# Fitting a helical minibinder to an aromatic and polar β-sheet surface

An exposed β-sheet surface that mixes tyrosines and hydrophobic side chains with asparagines and aspartates poses a chemical problem: a binder must cover nonpolar area while compensating any polar groups it takes away from water. Here that surface belonged to the Fibrobacter succinogene major domain protein from Prevotella, and the binder was a 64-residue helical miniprotein. All structures and changes in binding described here were computed, and none was measured.

Target sequence: MELIDLRLPSGTKWAACNIGAEKPTEFGDYFAWGDTSAKNNYVGRTCETYDLDIYSLKMGDYINIRSVLADNYDAAAYILGEGWRVPSGEQAQELIDNCNWEWVPNYGNTEINGRLGISKINGAKIFLPAAGYLQSSNKLMMGDSGGYWTASPNMVASNRAWSIAFDSNVINVFDHGLRYYGYSIRPVFK

Starting binder: MSQEEQDIKDMEDALGILEEAFKDFVMSGATEENVKRVQSRLLLLKMAFVVYSVNYKKREAAKQ

The predicted pose of the binder on its target:
Amino acid sequence: MELIDLRLPSGTKWAACNIGAEKPTEFGDYFAWGDTSAKNNYVGRTCETYDLDIYSLKMGDYINIRSVLADNYDAAAYILGEGWRVPSGEQAQELIDNCNWEWVPNYGNTEINGRLGISKINGAKIFLPAAGYLQSSNKLMMGDSGGYWTASPNMVASNRAWSIAFDSNVINVFDHGLRYYGYSIRPVFK
Amino acid sequence: MSQEEQDIKDMEDALGILEEAFKDFVMSGATEENVKRVQSRLLLLKMAFVVYSVNYKKREAAKQ
């Protein structure tokens, strides 16, 4: 997995591709929150972390002492190994704050739409394809929207977690991603 | 048109009205932060509606 150095204050580096993708414009695999493998049905009953409050997540070892997904429930750590993580909510917020973001239709003449981030620090670029999301067996809003998990649960709503979400109007980090949705993962390396 | 089909059309119309009202909010000088907060919630609503609409259409197709 290739890394991009955006010269972020934390020293965090971001992968050039989504998990399951070989190119920056490929959608890759989709994961419910806390799952380490793609699956064919994205509903509450197939999401092990769905409706677990913070105490239950901790008691079940789904999240660690820093209140982010533990290694065994972090798809990046599980699939890519040591040093790789699903970004925390803080790491995702750092990315959003330190880049200028553009909606780019037909990025690089690939027919793929998405969000291009340009580091305010060094001008390096990161591309997030509008991979849409999965619900049940449905592939939804491909080319129009993107949802990208963070490792951070919603501390109040037991069915939600922090994500980067975007369409052509907005890109932001917010805590209302529904845990059983199949979202993309853009891993980070420390 | 079934009642459920009419309900979906009415919800699509309502979402369009809300998006136009939001454009007015932006033009009235809303802060960038407040614009982003509202846009994020509109995106969430749109995502939920798309789920409902697609599943409704699948149920109708299965009634053949």

Binder helix 2 formed the starting interface, running from Q39, beside target N169 and V170, to K58, beside target S137 and N138. Every substitution below refers to the binder, and each variant was made from the running best and compared with it.

## 1. Q3E/L43H

Q3E/L43H was predicted to be strongly beneficial and became the running best. Binder L43 had rested against target A165, F166 and D167, whereas histidine kept only D167, an acidic neighbour that may suit a polar ring better. On binder helix 1, E3 now grazed target S136 and D10 gained a hydrogen bond to target Y180, while contacts with target N169 were lost. Neither substitution could be credited alone.

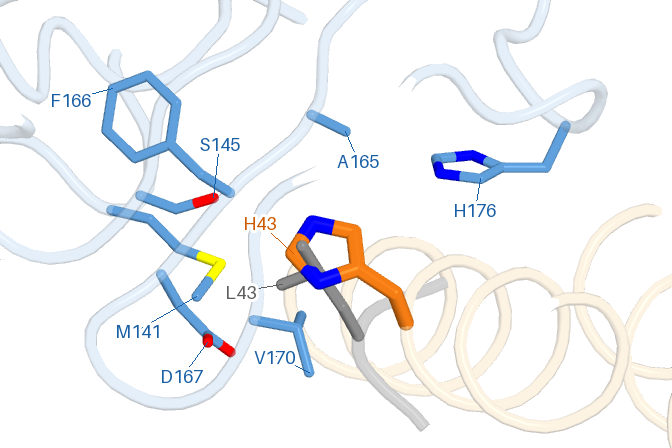
L43H, with the old side chain in gray, the new one in orange, and target residues including A165, F166 and D167 in blue. Only one of the repeated predictions is pictured each time, with dashes for its possible hydrogen bonds; some don't hold up in repeat predictions, and the text doesn't count them.

## 2. Q39H/M47Y

Q39H/M47Y was predicted to be deleterious. Histidine at 39 kept target V170 but lost F174. Tyrosine at 47 retained methionine's contacts with target Y133, Y181 and Y183, reached M141 and hydrogen-bonded to S145. These richer contacts did not explain the setback.

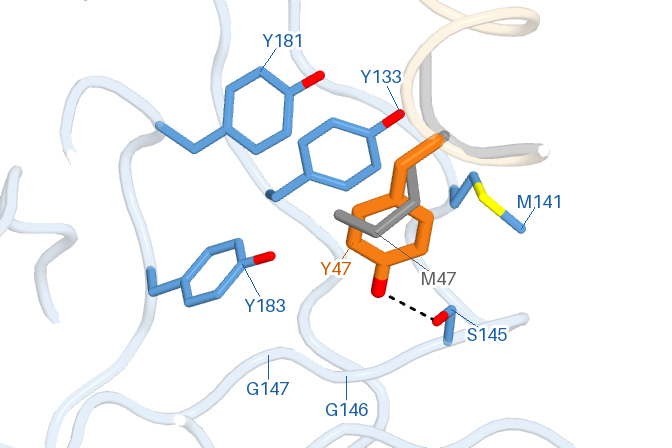
M47Y among target Y133, M141, S145, Y181 and Y183.

## 3. E3K/D7G

The prediction for E3K/D7G was severely damaging. The original helix 1 residues only brushed target S136 and Q135, respectively, and the variant could not be placed reliably. Glycine may have destabilized the helix, or the shift toward positive charge may have mattered.

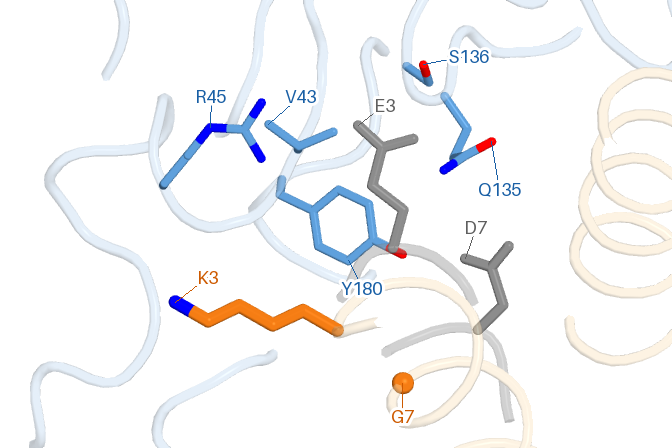
E3K/D7G laid onto the earlier pose, near target Q135, S136 and Y180.

## 4. I17V/R41L

I17V/R41L was predicted to be highly deleterious. Binder I17 had lightly touched target R160, and binder R41 had formed a salt bridge with target D175. Leucine cannot supply that charge pairing, a plausible cost, but no dependable binding geometry emerged to check this against.

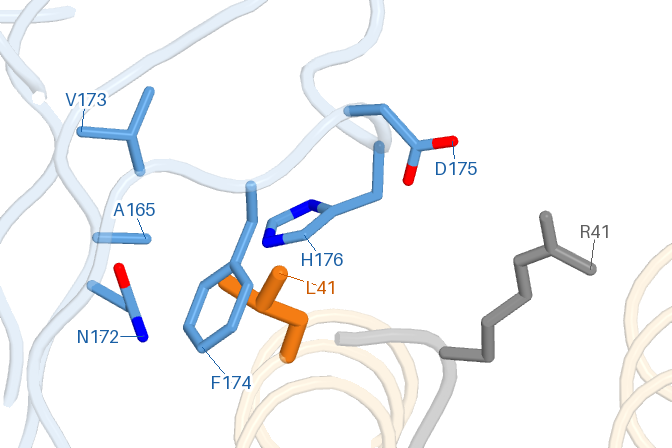
R41L superimposed on the earlier pose, beside target F174, D175 and H176.

## 5. S40D/A48V

A strongly damaging effect was predicted for S40D/A48V. Binder S40 had lain against target F174 and hydrogen-bonded to D175, while binder A48 had skimmed target Y181. The binder shifted, leaving neither new residue in steady contact. Repulsion between aspartates or crowding by valine could have been responsible.

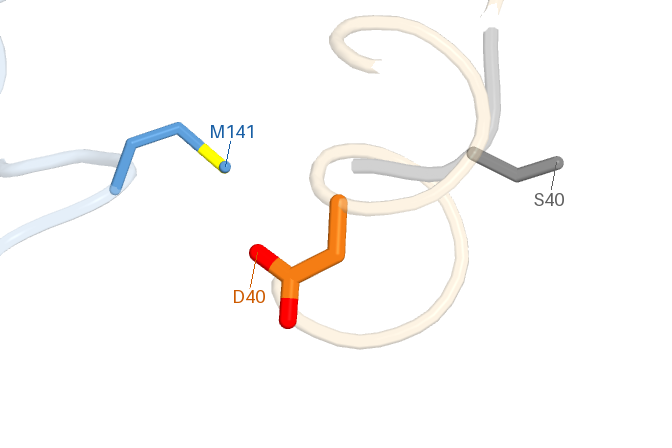
S40D with target M141, the old binder laid onto the new pose.

## 6. E3Q/V51T

E3Q/V51T was predicted to be damaging. Position 3 remained peripheral. Binder V51 had nestled against target Y133, Q135 and Y181, whereas threonine hydrogen-bonded to those tyrosines, and neighbouring binder V50 lost target L140. The new bonds may not have repaid the cost of removing a hydroxyl from water.

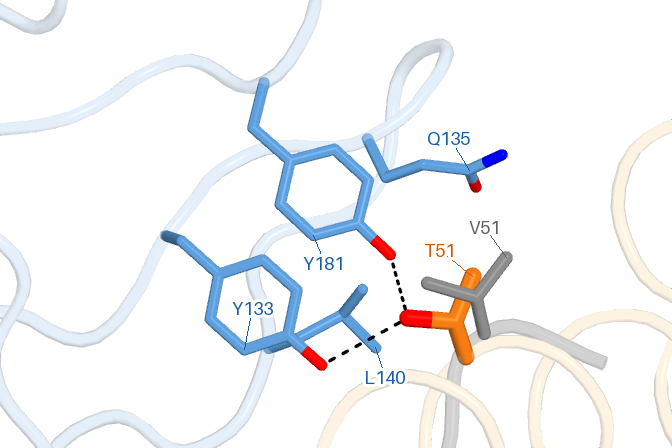
V51T surrounded by target Y133, Q135, L140 and Y181.

## 7. R37E/M47Q

R37E/M47Q was predicted to be advantageous, and both substitutions joined Q3E/L43H in the running best. Glutamine preserved methionine's backbone hydrogen bond to target Y133 and its packing against Y133 and Y181, but formed a hydrogen bond with Y183 in place of simple packing. A slender side chain with a polar tip plausibly suited this tyrosine cluster.

Binder K46 also regained target M141. Position 37, previously without a steady partner, now put a carboxylate near target D175. That looked unfavorable, though its separate effect was not tested.

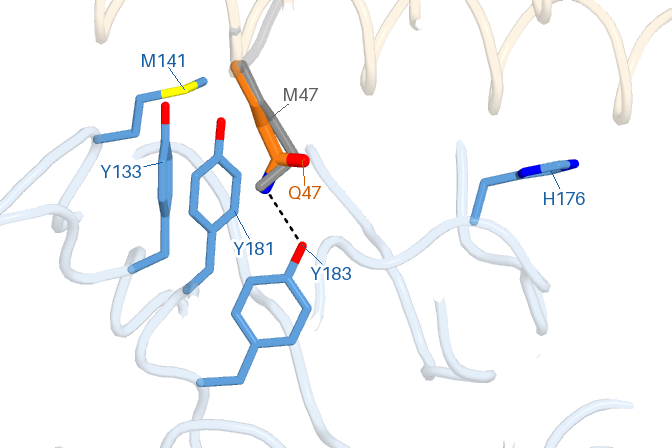
M47Q beside target Y133, Y181 and Y183.

## 8. K46E/K58S

K46E/K58S came out as deleterious in the prediction. Glutamate at 46 still touched target M141 but brought negative charge close to D167. Serine at 58 lost lysine's hydrogen bond to target N138, probably for lack of reach. Either change could have contributed.

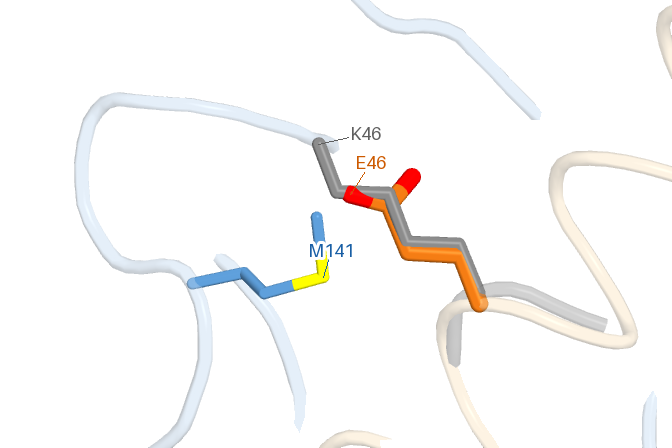
K46E next to target M141.

## 9. Q39S/V50I

Q39S/V50I was predicted to be severely deleterious. Position 39 still met target V170, and position 50 still met target L140 and M141. However, the binder moved, and helix 1 lost its contacts with target Y180 and H176. Isoleucine's extra bulk may have altered how helix 2 sat, although serine could not be excluded.

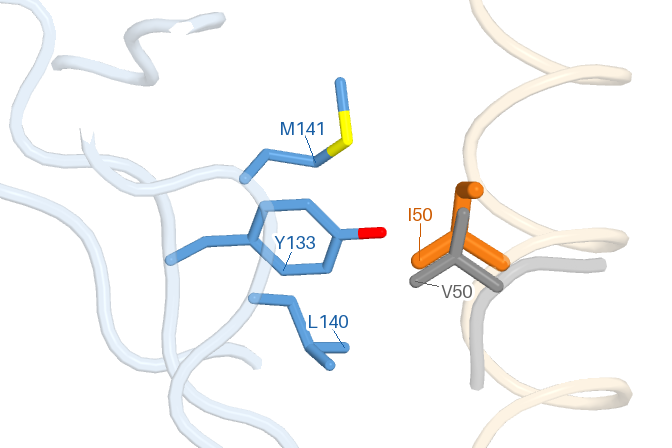
V50I against target Y133, L140 and M141.

## 10. A48P/K58R

For A48P/K58R, the predicted effect was heavily damaging. Binder A48 had grazed target Y181 and binder K58 had hydrogen-bonded to target N138, but the variant yielded no trustworthy complex. Proline, which lacks a backbone NH and disrupts helices, was the likelier cause.

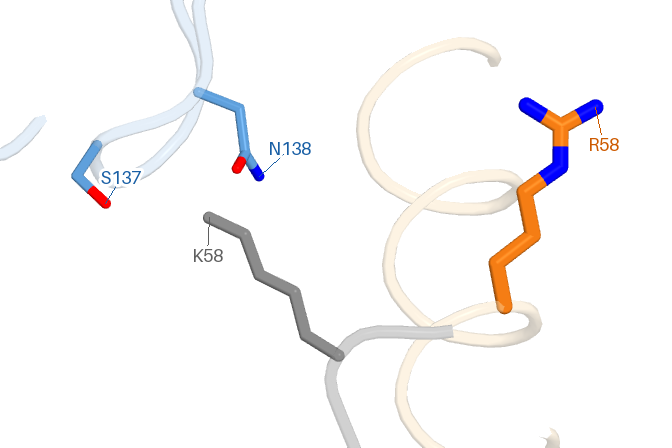
K58R overlaid on the earlier pose, near target S137 and N138.

## 11. R41K/V51N

R41K/V51N was predicted to be strongly deleterious. Lysine at 41 only brushed target F174, against which arginine had packed. Asparagine at 51 hydrogen-bonded to target Y133 and Y181 but gave up valine's packing against Y181. As with threonine, the result suggested that this position preferred a nonpolar side chain.

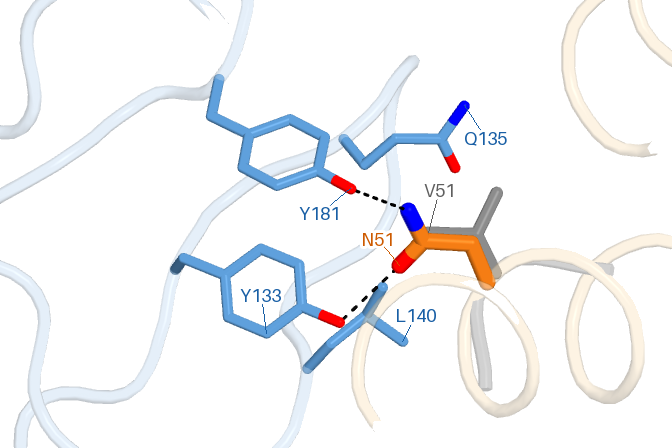
V51N among target Y133, Q135, L140 and Y181.

## 12. Q39A/L44M

The Q39A/L44M pair was predicted to be very damaging. Binder Q39 had contacted target V170, and binder L44 had leaned on target R160 and F174. Neither replacement held a steady contact, and the repositioned binder lost target Y180 and H176. One or both original side chains probably helped seat the helix.

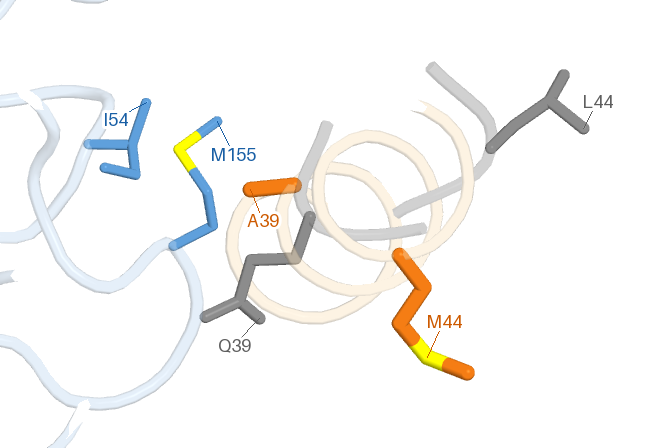
Q39A/L44M with target I54 and M155, the old binder superimposed on the new pose.

## 13. E37F/A48L

A highly deleterious result was predicted for E37F/A48L. Phenylalanine removed the like-charge pairing with target D175 but found no stable partner, and leucine only skimmed target L178 and Y181. Binder R41 traded packing against target F174 for a salt bridge with D175, while binder S40 lost its hydrogen bond to target N172. Added bulk at 48 may have disturbed the fit.

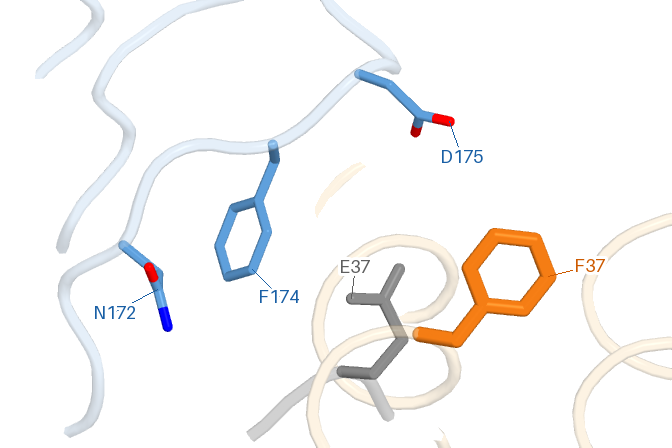
E37F near target N172, F174 and D175.

## 14. D7K/E37Y

D7K/E37Y was predicted to be severely damaging. The acidic residues had sat near target Q135 and D175, respectively, and neither replacement engaged the target steadily. The binder shifted and lost hydrogen bonds to target Y180 and N172. New ones to target N169 and Q93 apparently did not compensate.

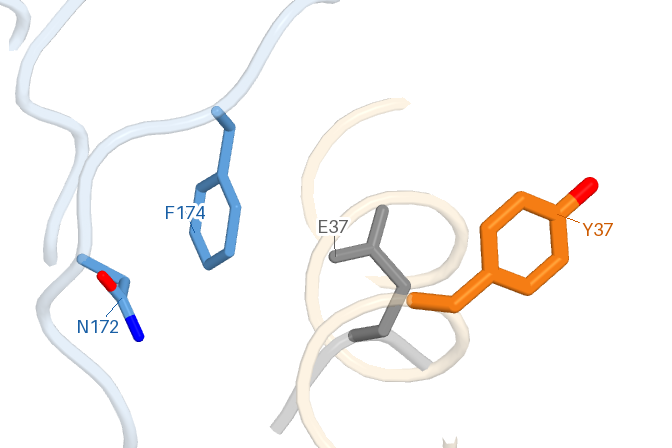
E37Y with target N172 and F174.

## 15. K36Y/V54N

The prediction for K36Y/V54N was strongly deleterious. Binder K36 had lain across target V170 and N172, whereas tyrosine met D167, V170 and F174 in an altered pose. Asparagine at 54 lost valine's packing against target N138 and L140. The ring may have drawn the helix aside, or the lost packing may have released it.

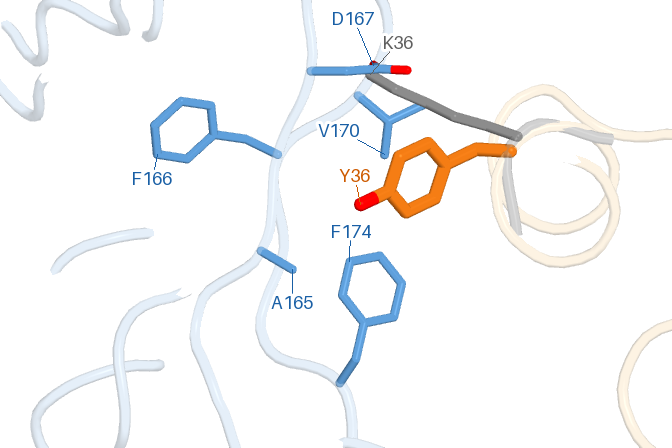
K36Y near target D167, V170 and F174, with the old binder laid onto the new pose.

## 16. S40T/R41K

S40T/R41K was predicted to be roughly neutral and was not carried forward. Threonine kept serine's hydrogen bond to target N172 and its contact with F174. Lysine lost arginine's packing against target F174 and only grazed H176. Its tolerance here pointed to V51N as the main liability in variant 11.

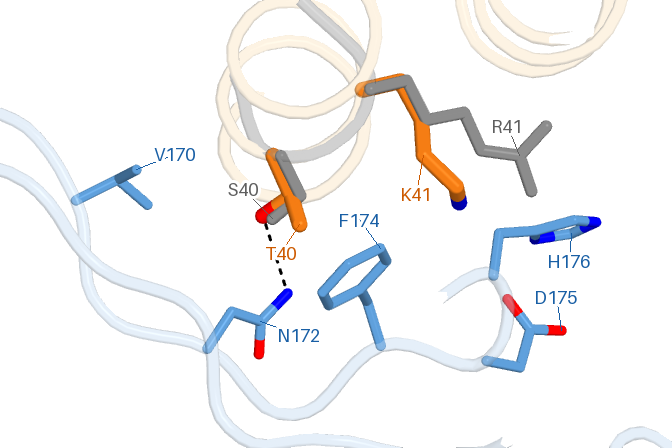
S40T/R41K beside target N172, F174 and H176.

## What the predictions favored

The overall best was variant 7, carrying Q3E/R37E/L43H/M47Q. It was predicted to be far better than the starting binder, with a confidently modelled interface.

Final binder: MSEEEQDIKDMEDALGILEEAFKDFVMSGATEENVKEVQSRLHLLKQAFVVYSVNYKKREAAKQ

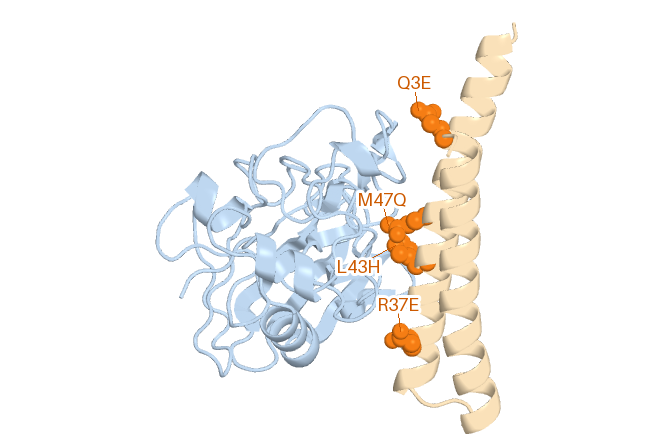
The final complex, with the target in pale blue, the binder in pale orange, and side chains that differ from the start as orange spheres.

Because substitutions came in pairs, the preferences of individual positions remained inferences. The predictions favored a helix 2 with compact nonpolar residues at 50, 51 and 54, covering target Y133, L140, M141 and Y181, and leucine at 44 against target F174. Beside these they favored polar side chains matched to particular partners: histidine at 43 by target D167, glutamine at 47 bonding to target Y183, and serine or threonine at 40 bonding to target N172. Binder N55 and K58 hydrogen-bonded around target N138, while binder D10 and I17 tied helix 1 to target Y180 and H176.

The predictions disfavored variants with polar replacements at binder positions 51 or 54, acids at 40 or 46, aromatic rings at 36, 37 or 47, larger residues in place of alanine at 48, or glycine or proline introduced into the helices. Extra hydrogen bonds were not enough when they came with lost nonpolar packing or a displaced binder.